Interviewer: The target is the DRBM domain-containing protein from Erysiphe neolycopersici.

Target sequence: MAGKYQVLLRILCVARGWDRPEYEIVKGNCGFYVIVVVNGYSFTGEEAYELDYAKELAAQEAYNYFK

Starting nanobody: QVQLVESGGGLVQAGDSLRLSCAASGRTSSIKWVAWFRQAPGKEREFVAAILASSDRTYYADSVRGRFTISKDNAKNTVNLRMNSLKSEDTAIYYCAAKASTRPMKISDPSDWNYWGQGTQVTVSS

This is the structural model for those sequences.
């Protein structure tokens, strides 16, 4: 159901004692981009046609930042 | 470019309410976030509240949670801060800030915000 980075990010948040990631879906020109908030930080993923992939891109930005 | 202009500051008594407005102009479609920060004399700017431009999702500093409300009016390109139950420690210059970049940011860190207004003074007397 959730993609690889969404799962990794949630596990990271649990391990660090942080609140769960909060995703905001934004309609772009040709698809969606997602803003995710983790530990008081905001990350913006690249636009993608499919929402599930757009969420994954945002989660990847956050995960790679904190890992 | 984005320009931000705060209004609504003034002198009030402890326990009073006050409403601040931040009017945005210029390339406002690029704005991702809007926030209020404040700076008391001799202190660093501190985060008060933030709102996403694309939704009603809001974030608050613990010191103001439950007393202050950030909201937006997309038709007027304004962001408002309603401040209830004001205390003397709320005395500060209140700044509106906006984020237009997609770079990662710490919401509470003033250095991560792209645009700033000139500030409006709020003074709370006992």
């Amino acid at each position: 159901m959730a993609g690889k980075y969404q799962v990794l990010l949630r596990i990271l948040c649990v391990a660090r004692g942080w609140d769960r990631p909060e995703y905001e879906i934004v309609k772009g020109n040709c698809g969606f981009y997602v803003i995710v908030v983790v530990n008081g930080y905001s990350f913006t993923g690249e636009e993608a046609y499919e929402l599930d992939y757009a969420k994954e891109l945002a989660a990847q930005e956050a995960y790679n930042y904190f890992k | 470019q984005v320009q931000l202009v705060e209004s609504g500051g003034g002198l009030v008594q402890a326990g009073d309410s006050l409403r601040l407005s931040c009017a945005a102009s210029g390339r406002t479609s690029s704005i991702k976030w809007v926030a209020w920060f404040r700076q008391a004399p001799g202190k660093e700017r501190e985060f008060v509240a933030a709102i996403l431009a694309s939704s009603d999702r809001t974030y608050y500093a613990d010191s103001v949670r439950g007393r202050f409300t950030i909201s937006k009016d997309n038709a007027k390109n304004t962001v408002n801060l309603r401040m209830n139950s004001l205390k003397s420690e709320d005395t500060a210059i209140y700044y509106c800030a906006a984020k237009a970049s997609t770079r990662p940011m710490k919401i509470s860190d003033p250095s991560d915000w792209n645009y700033w207004g000139q500030g409006t003074q709020v003074t709370v007397s006992s």

Designer: The structures here are predicted, and every verdict on binding is computed from their interfaces rather than measured.

Interviewer: Numbering sequentially along each chain, what do the nanobody substitutions p.Ser55Ala and p.Lys106Phe do?

Designer: Predicted affinity falls sharply. Ser55 in CDR2 hydrogen-bonds to target Glu24, and Lys106 in CDR3 rests against target Tyr41. Alanine lacks the hydroxyl, and phenylalanine replaces a flexible, charged chain with a rigid ring. The variant has no reliable pose, and either change could be responsible.

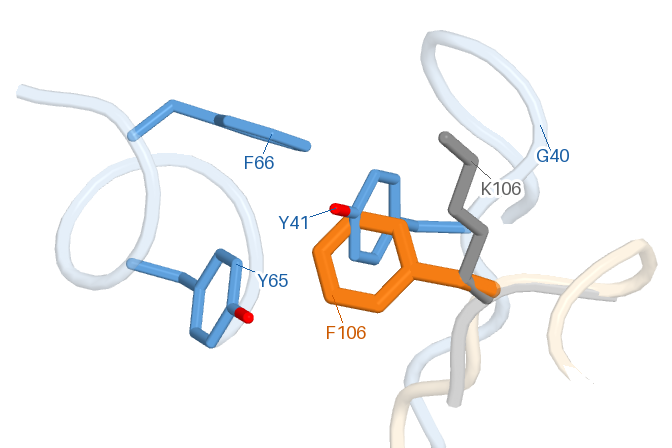
p.Lys106Phe overlaid on the earlier pose near target Tyr41 and Tyr65, with the old side chain gray, the new one orange and target residues blue. Throughout, dashed lines are the polar contacts of just the one model drawn; a bond that most other predictions lack is treated as absent in the text.

Interviewer: What about p.Ser55Gln with p.Ile107Glu?

Designer: Computed binding goes far down. Ile107 in CDR3 lies against target Val37 and Gly40, with a backbone hydrogen bond to the latter. Glutamate would bring charge to that nonpolar patch, while glutamine may be too long to reproduce serine's bond. Without a dependable pose, both explanations are inferences.

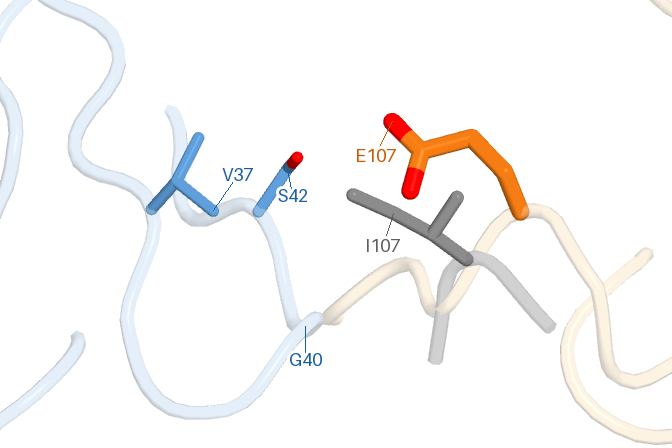
p.Ile107Glu beside target Val37, Gly40 and Ser42.

Interviewer: And p.Ser55Asp with p.Thr102Ile?

Designer: That pair is predicted to be very damaging, and its placement is uncertain. Aspartate would face the like charge of target Glu24. Thr102 in CDR3 touches target Thr44, where isoleucine would add bulk and remove a hydroxyl.

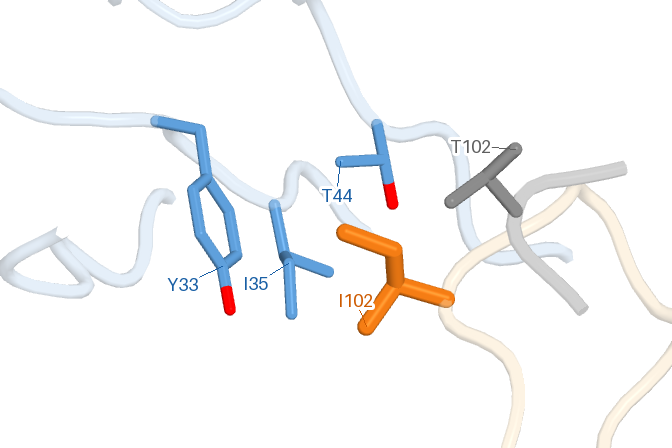
p.Thr102Ile with target Tyr33, Ile35 and Thr44.

Interviewer: How does a round with p.Thr58Ala and p.Thr102Ser go?

Designer: Predicted affinity rises, and this becomes the current lead. Position 58 in CDR2 has no stable contact with the target in either form. Ser102 keeps the hydroxyl, sheds a methyl group and still touches target Thr44. The contacts explain little, and neither substitution can take the credit alone.

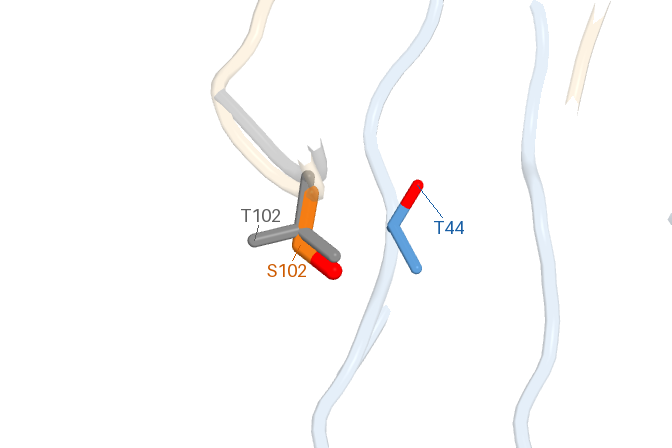
p.Thr102Ser next to target Thr44.

Interviewer: On that background, what happens with p.Ser55Pro and p.Tyr59Leu?

Designer: Computed binding drops steeply. Tyr59 in CDR2 hydrogen-bonds to target Glu22 and leans on it and on target Val37. Leucine cannot make that bond, while proline removes the Ser55 hydroxyl and constrains the loop's backbone. No convincing pose emerges.

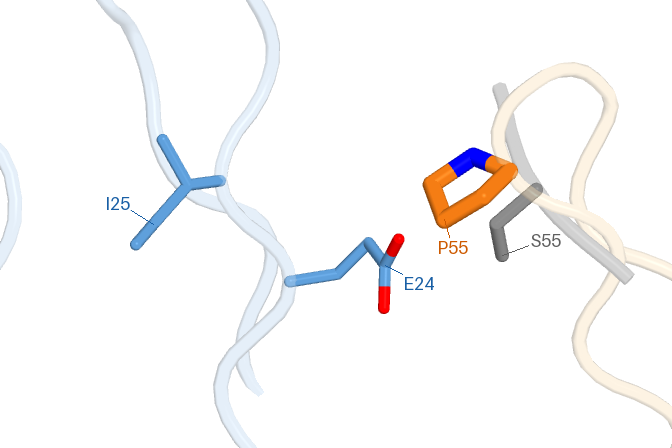
p.Ser55Pro overlaid on the earlier pose, near target Glu24 and Ile25.

Interviewer: What comes of p.Leu52Phe and p.Ser54Asp, both in CDR2?

Designer: There is a large fall in predicted affinity. Leu52 sits against target Glu24 and Ile35, whereas phenylalanine contacts target Tyr33 and Ile35. Aspartate trades Ser54's contact with target Val26 for a hydrogen bond to target Tyr33. Although Ile107 picks up target Ser42, Met105 stops packing there, Trp33 leaves target Val37, and Tyr59 loses its bond to target Glu22. The larger residues seem to disturb the wider fit.

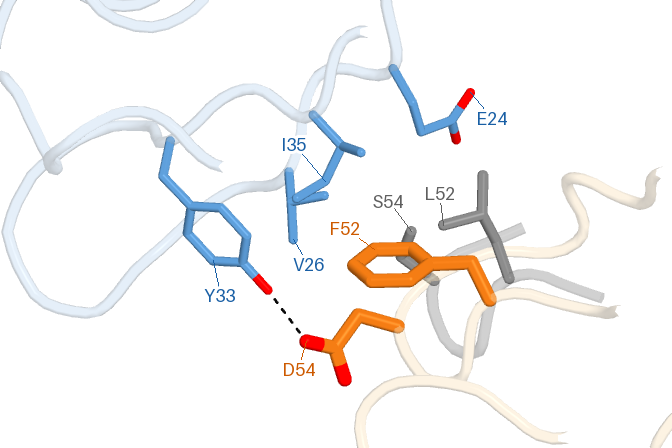
p.Leu52Phe and p.Ser54Asp among target Glu24, Val26, Tyr33 and Ile35.

Interviewer: And p.Ser55Met with p.Pro104Glu?

Designer: These are predicted to be strongly damaging. Methionine still touches target Glu24 but gives up the hydrogen bond. Glutamate inherits the place of CDR3's Pro104 against target Phe43 and Tyr65, an aromatic surface that probably suits a charge poorly. New polar contacts form elsewhere, including an Arg57 salt bridge to target Glu22, but Trp33 loses its bond to target Ser42 and Ser54 leaves target Val26.

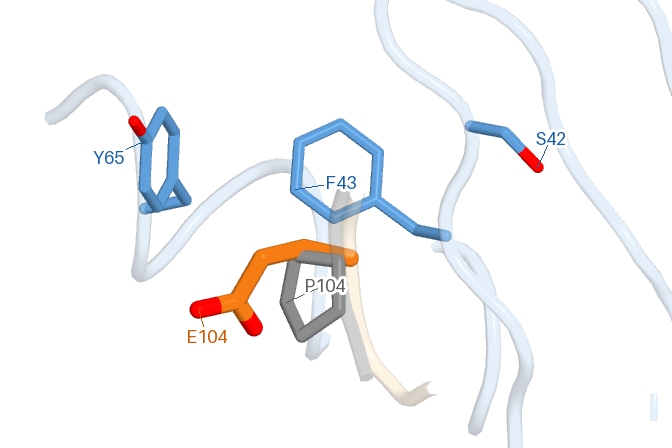
p.Pro104Glu with target Ser42, Phe43 and Tyr65.

Interviewer: What is the result for p.Arg57His with p.Tyr59Ile?

Designer: Computed binding goes down heavily, with no trustworthy pose. In the current lead, Arg57 of CDR2 forms a salt bridge with target Glu24, and Tyr59 bonds to target Glu22. Histidine is shorter and mostly neutral, and isoleucine has no polar group, so the pair plausibly loosens the hold on both acids.

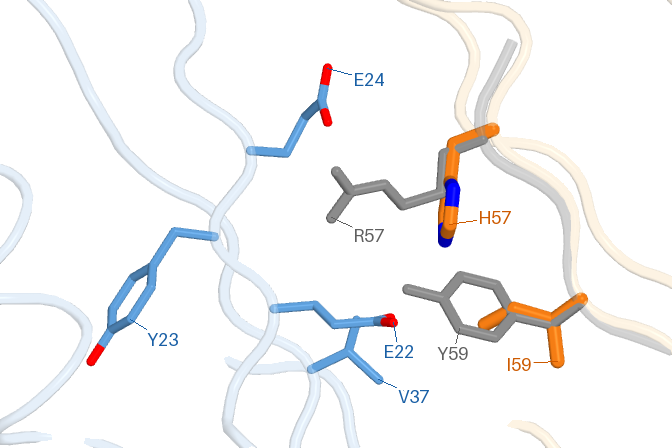
p.Arg57His and p.Tyr59Ile overlaid on the earlier pose, near target Glu22, Glu24 and Val37.

Interviewer: How about p.Leu52Ile and p.Ser111Asn?

Designer: The combination is predicted to be advantageous and becomes the current lead. Isoleucine keeps leucine's contacts with target Glu24 and Ile35, while position 111 in CDR3 makes no lasting contact before or after. Trp33 now also meets target Ile35, and Ile107 meets target Ser42. Moving the branch point at 52 may let the surfaces nest better, though Asn111 could contribute indirectly.

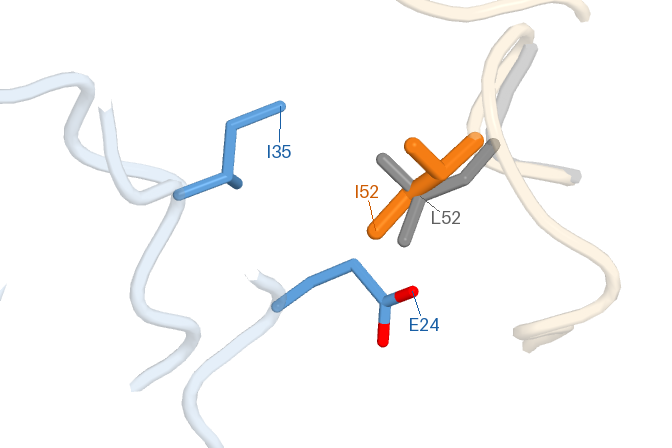
p.Leu52Ile against target Glu24 and Ile35.

Interviewer: What follows from p.Ser55Asn with p.Tyr59Gly?

Designer: Predicted affinity falls a long way, and the pose is unresolved. Asparagine can donate a hydrogen bond, though with a different reach from serine. Glycine removes both the tyrosine ring that covers target Val37 and the hydroxyl suited to target Glu22.

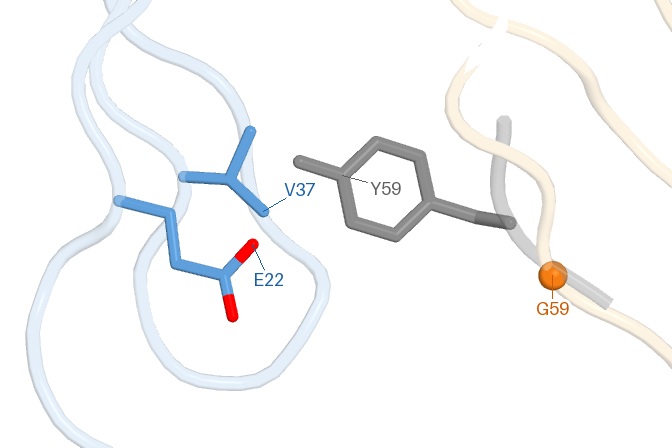
p.Tyr59Gly with target Glu22 and Val37.

Interviewer: And p.Ser102Thr with p.Lys106Ile?

Designer: A severe loss of binding is predicted, without a reliable pose. Threonine restores the original residue beside target Thr44, which is compatible with a pose in the starting design. Suspicion therefore leans toward isoleucine, whose short, branched chain may not lie along target Tyr41 as lysine's does.

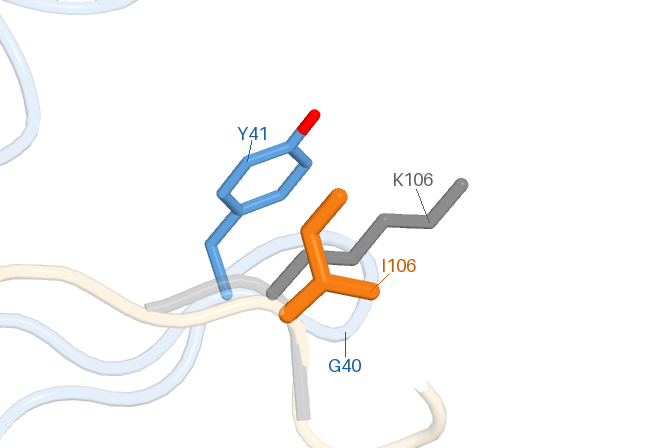
p.Lys106Ile near target Gly40 and Tyr41.

Interviewer: What do p.Arg57Tyr and p.Pro104Met do?

Designer: They are predicted to be tolerated, with no clear gain, so the current lead stays. Tyr57 exchanges a salt bridge to target Glu22 for packing against target Glu22, Glu24 and Val37. Met104 keeps target Phe43 and Tyr65 and reaches target Tyr41 too. Among other shifts, Tyr59 loses its bond to target Glu22 and Trp33 leaves target Ile35. Broader packing may offset those losses.

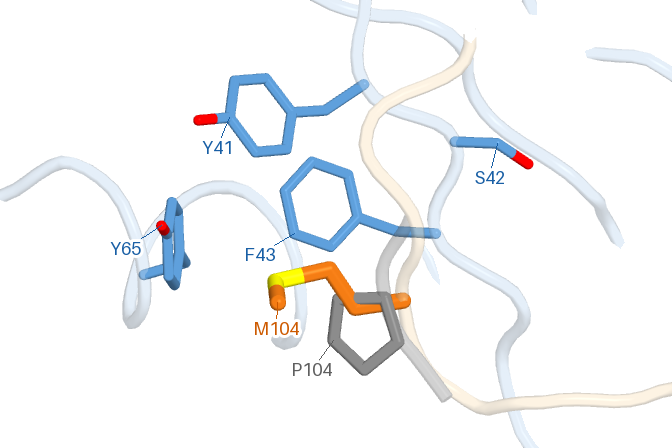
p.Pro104Met among target Tyr41, Phe43 and Tyr65.

Interviewer: What about p.Lys32Gly with p.Ser55Ala?

Designer: Computed binding goes down markedly. Lys32 in CDR1 only grazes target Tyr33 and Thr44, and glycine loses even that. Ala55 stays against target Glu24 without the hydrogen bond, and the binder's Trp33 leaves target Ile35. The missing hydroxyl is a plausible cause, but so is a floppier CDR1.

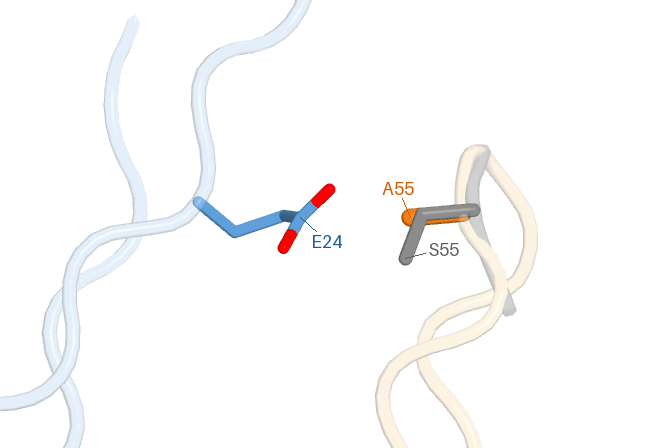
p.Ser55Ala beside target Glu24.

Interviewer: And a round with p.Ser55Gly and p.Tyr59Leu?

Designer: Predicted affinity is much lower. Gly55 only skims target Glu24, Leu59 scarcely reaches target Val37, and both original hydrogen bonds to the glutamates are gone. The binder's Asp56 gains a backbone bond to target Glu24 and Arg57 settles against target Glu22, apparently without making up the difference.

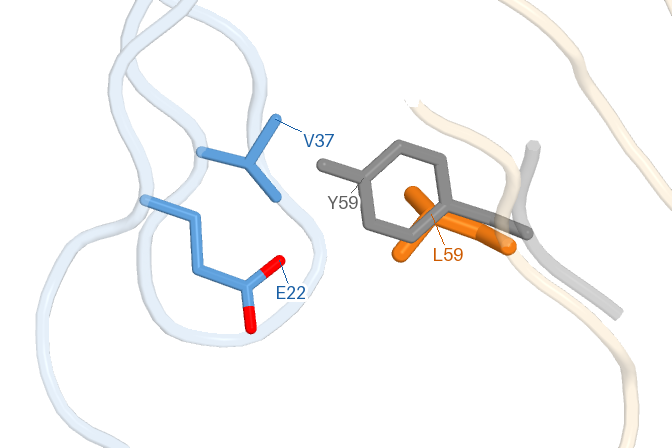
p.Tyr59Leu with target Glu22 and Val37.

Interviewer: How do p.Val34Ile and p.Ser102Thr fare?

Designer: Computed binding is essentially unchanged, and neither is carried forward. Position 34 in CDR1 makes no consistent target contact, and threonine touches target Thr44 just as serine does. Position 102 thus seems to accept either, which adds to the suspicion that p.Lys106Ile drives the earlier loss.

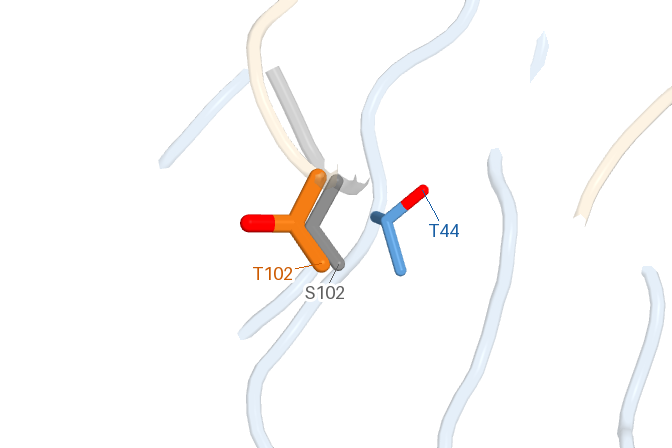
p.Ser102Thr next to target Thr44.

Interviewer: What happens with p.Lys99Phe and p.Asn114Asp?

Designer: Computed binding goes up, making this the current lead. Neither CDR3 position contacts the target steadily, before or after. Arg57 gains packing against target Glu24, while Ser55 stops packing there, Ser102 leaves target Thr44 and Ile107 leaves target Val37. These contacts do not explain the gain; an effect on the loop's shape is only a guess.

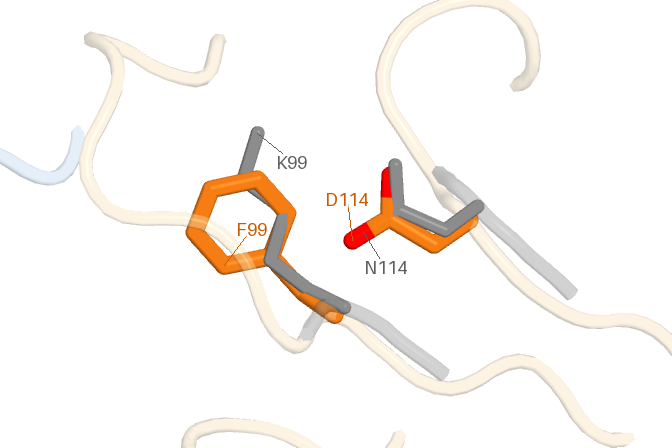
p.Lys99Phe and p.Asn114Asp, with no target residue close enough to draw.

Interviewer: And p.Met105Leu with p.Lys106Val?

Designer: Together they are predicted to be highly damaging. Yet Leu105 keeps methionine's backbone hydrogen bond and packing with target Ser42, and Val106 still touches target Tyr41, so the contacts offer no explanation. Losing lysine's length or charge would fit the other rounds that replace it.

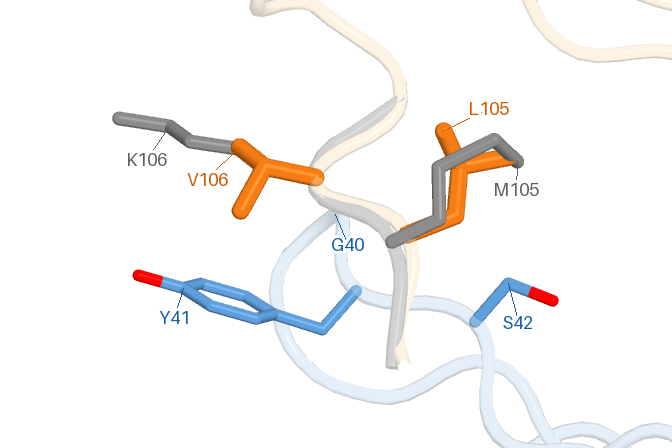
p.Met105Leu and p.Lys106Val along target Gly40, Tyr41 and Ser42.

Interviewer: What about p.Pro104Val with p.Lys106Ile?

Designer: Predicted affinity plunges, and no dependable pose remains. Valine is nonpolar but lacks the proline ring that rests on target Phe43 and Tyr65. Since methionine is tolerated there in another pairing, proline does not appear essential, and replacing the lysine against target Tyr41 is again suspect.

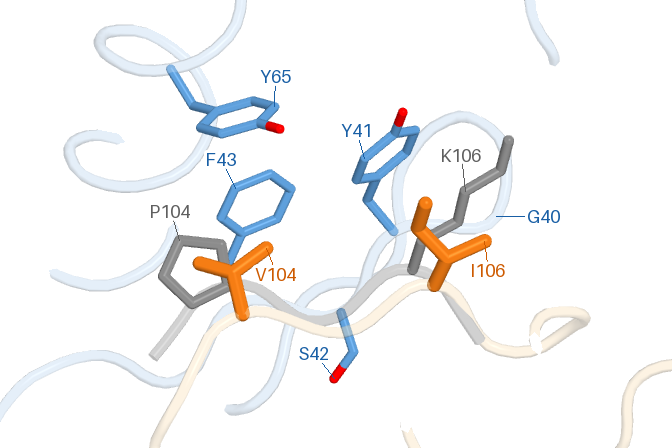
p.Pro104Val and p.Lys106Ile near target Tyr41, Phe43 and Tyr65.

Interviewer: Which design comes out best overall?

Designer: The one carrying p.Leu52Ile, p.Thr58Ala, p.Lys99Phe, p.Thr102Ser, p.Ser111Asn and p.Asn114Asp. Its predicted binding is far better than the starting design's, and its interface is modelled with confidence.

Final sequence: QVQLVESGGGLVQAGDSLRLSCAASGRTSSIKWVAWFRQAPGKEREFVAAIIASSDRAYYADSVRGRFTISKDNAKNTVNLRMNSLKSEDTAIYYCAAFASSRPMKISDPNDWDYWGQGTQVTVSS

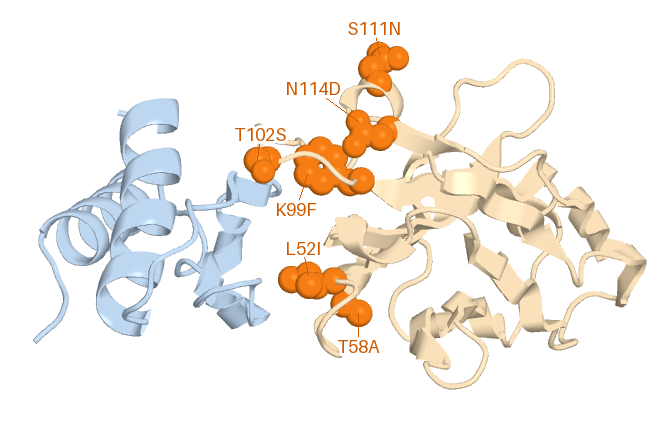
The final complex, with the target pale blue, the binder pale orange and side chains that differ from the start as orange spheres.

Interviewer: So what does this target want from a binder?

Designer: The predictions favor hydrogen-bond donors and positive charge facing target Glu22 and Glu24, supplied by Tyr59 and Arg57, although tyrosine at 57 is tolerated alongside Met104. They favor Trp33 across target Ile35, Val37 and Ser42, a medium aliphatic residue such as Ile52 against target Ile35, and a small Ser54 by target Val26. Lys32 rests against target Tyr33 and Thr44.

In CDR3, they favor backbone bonds from Met105 and Ile107 to target Ser42 and Gly40, a long lysine at 106 against target Tyr41, and proline or perhaps methionine at 104 against target Phe43 and Tyr65.

Every variant replacing Ser55, Tyr59 or Lys106 has much lower predicted affinity, so those are best kept, even though Ser55 is not among the final model's contacts. The predictions also discourage acids at 104 or 107, and combining a bulky ring at 52 with an acid at 54. Because all substitutions come in pairs, these individual preferences remain inferences. The computed gains come from conservative changes at the interface and from positions with no steady hold on the target.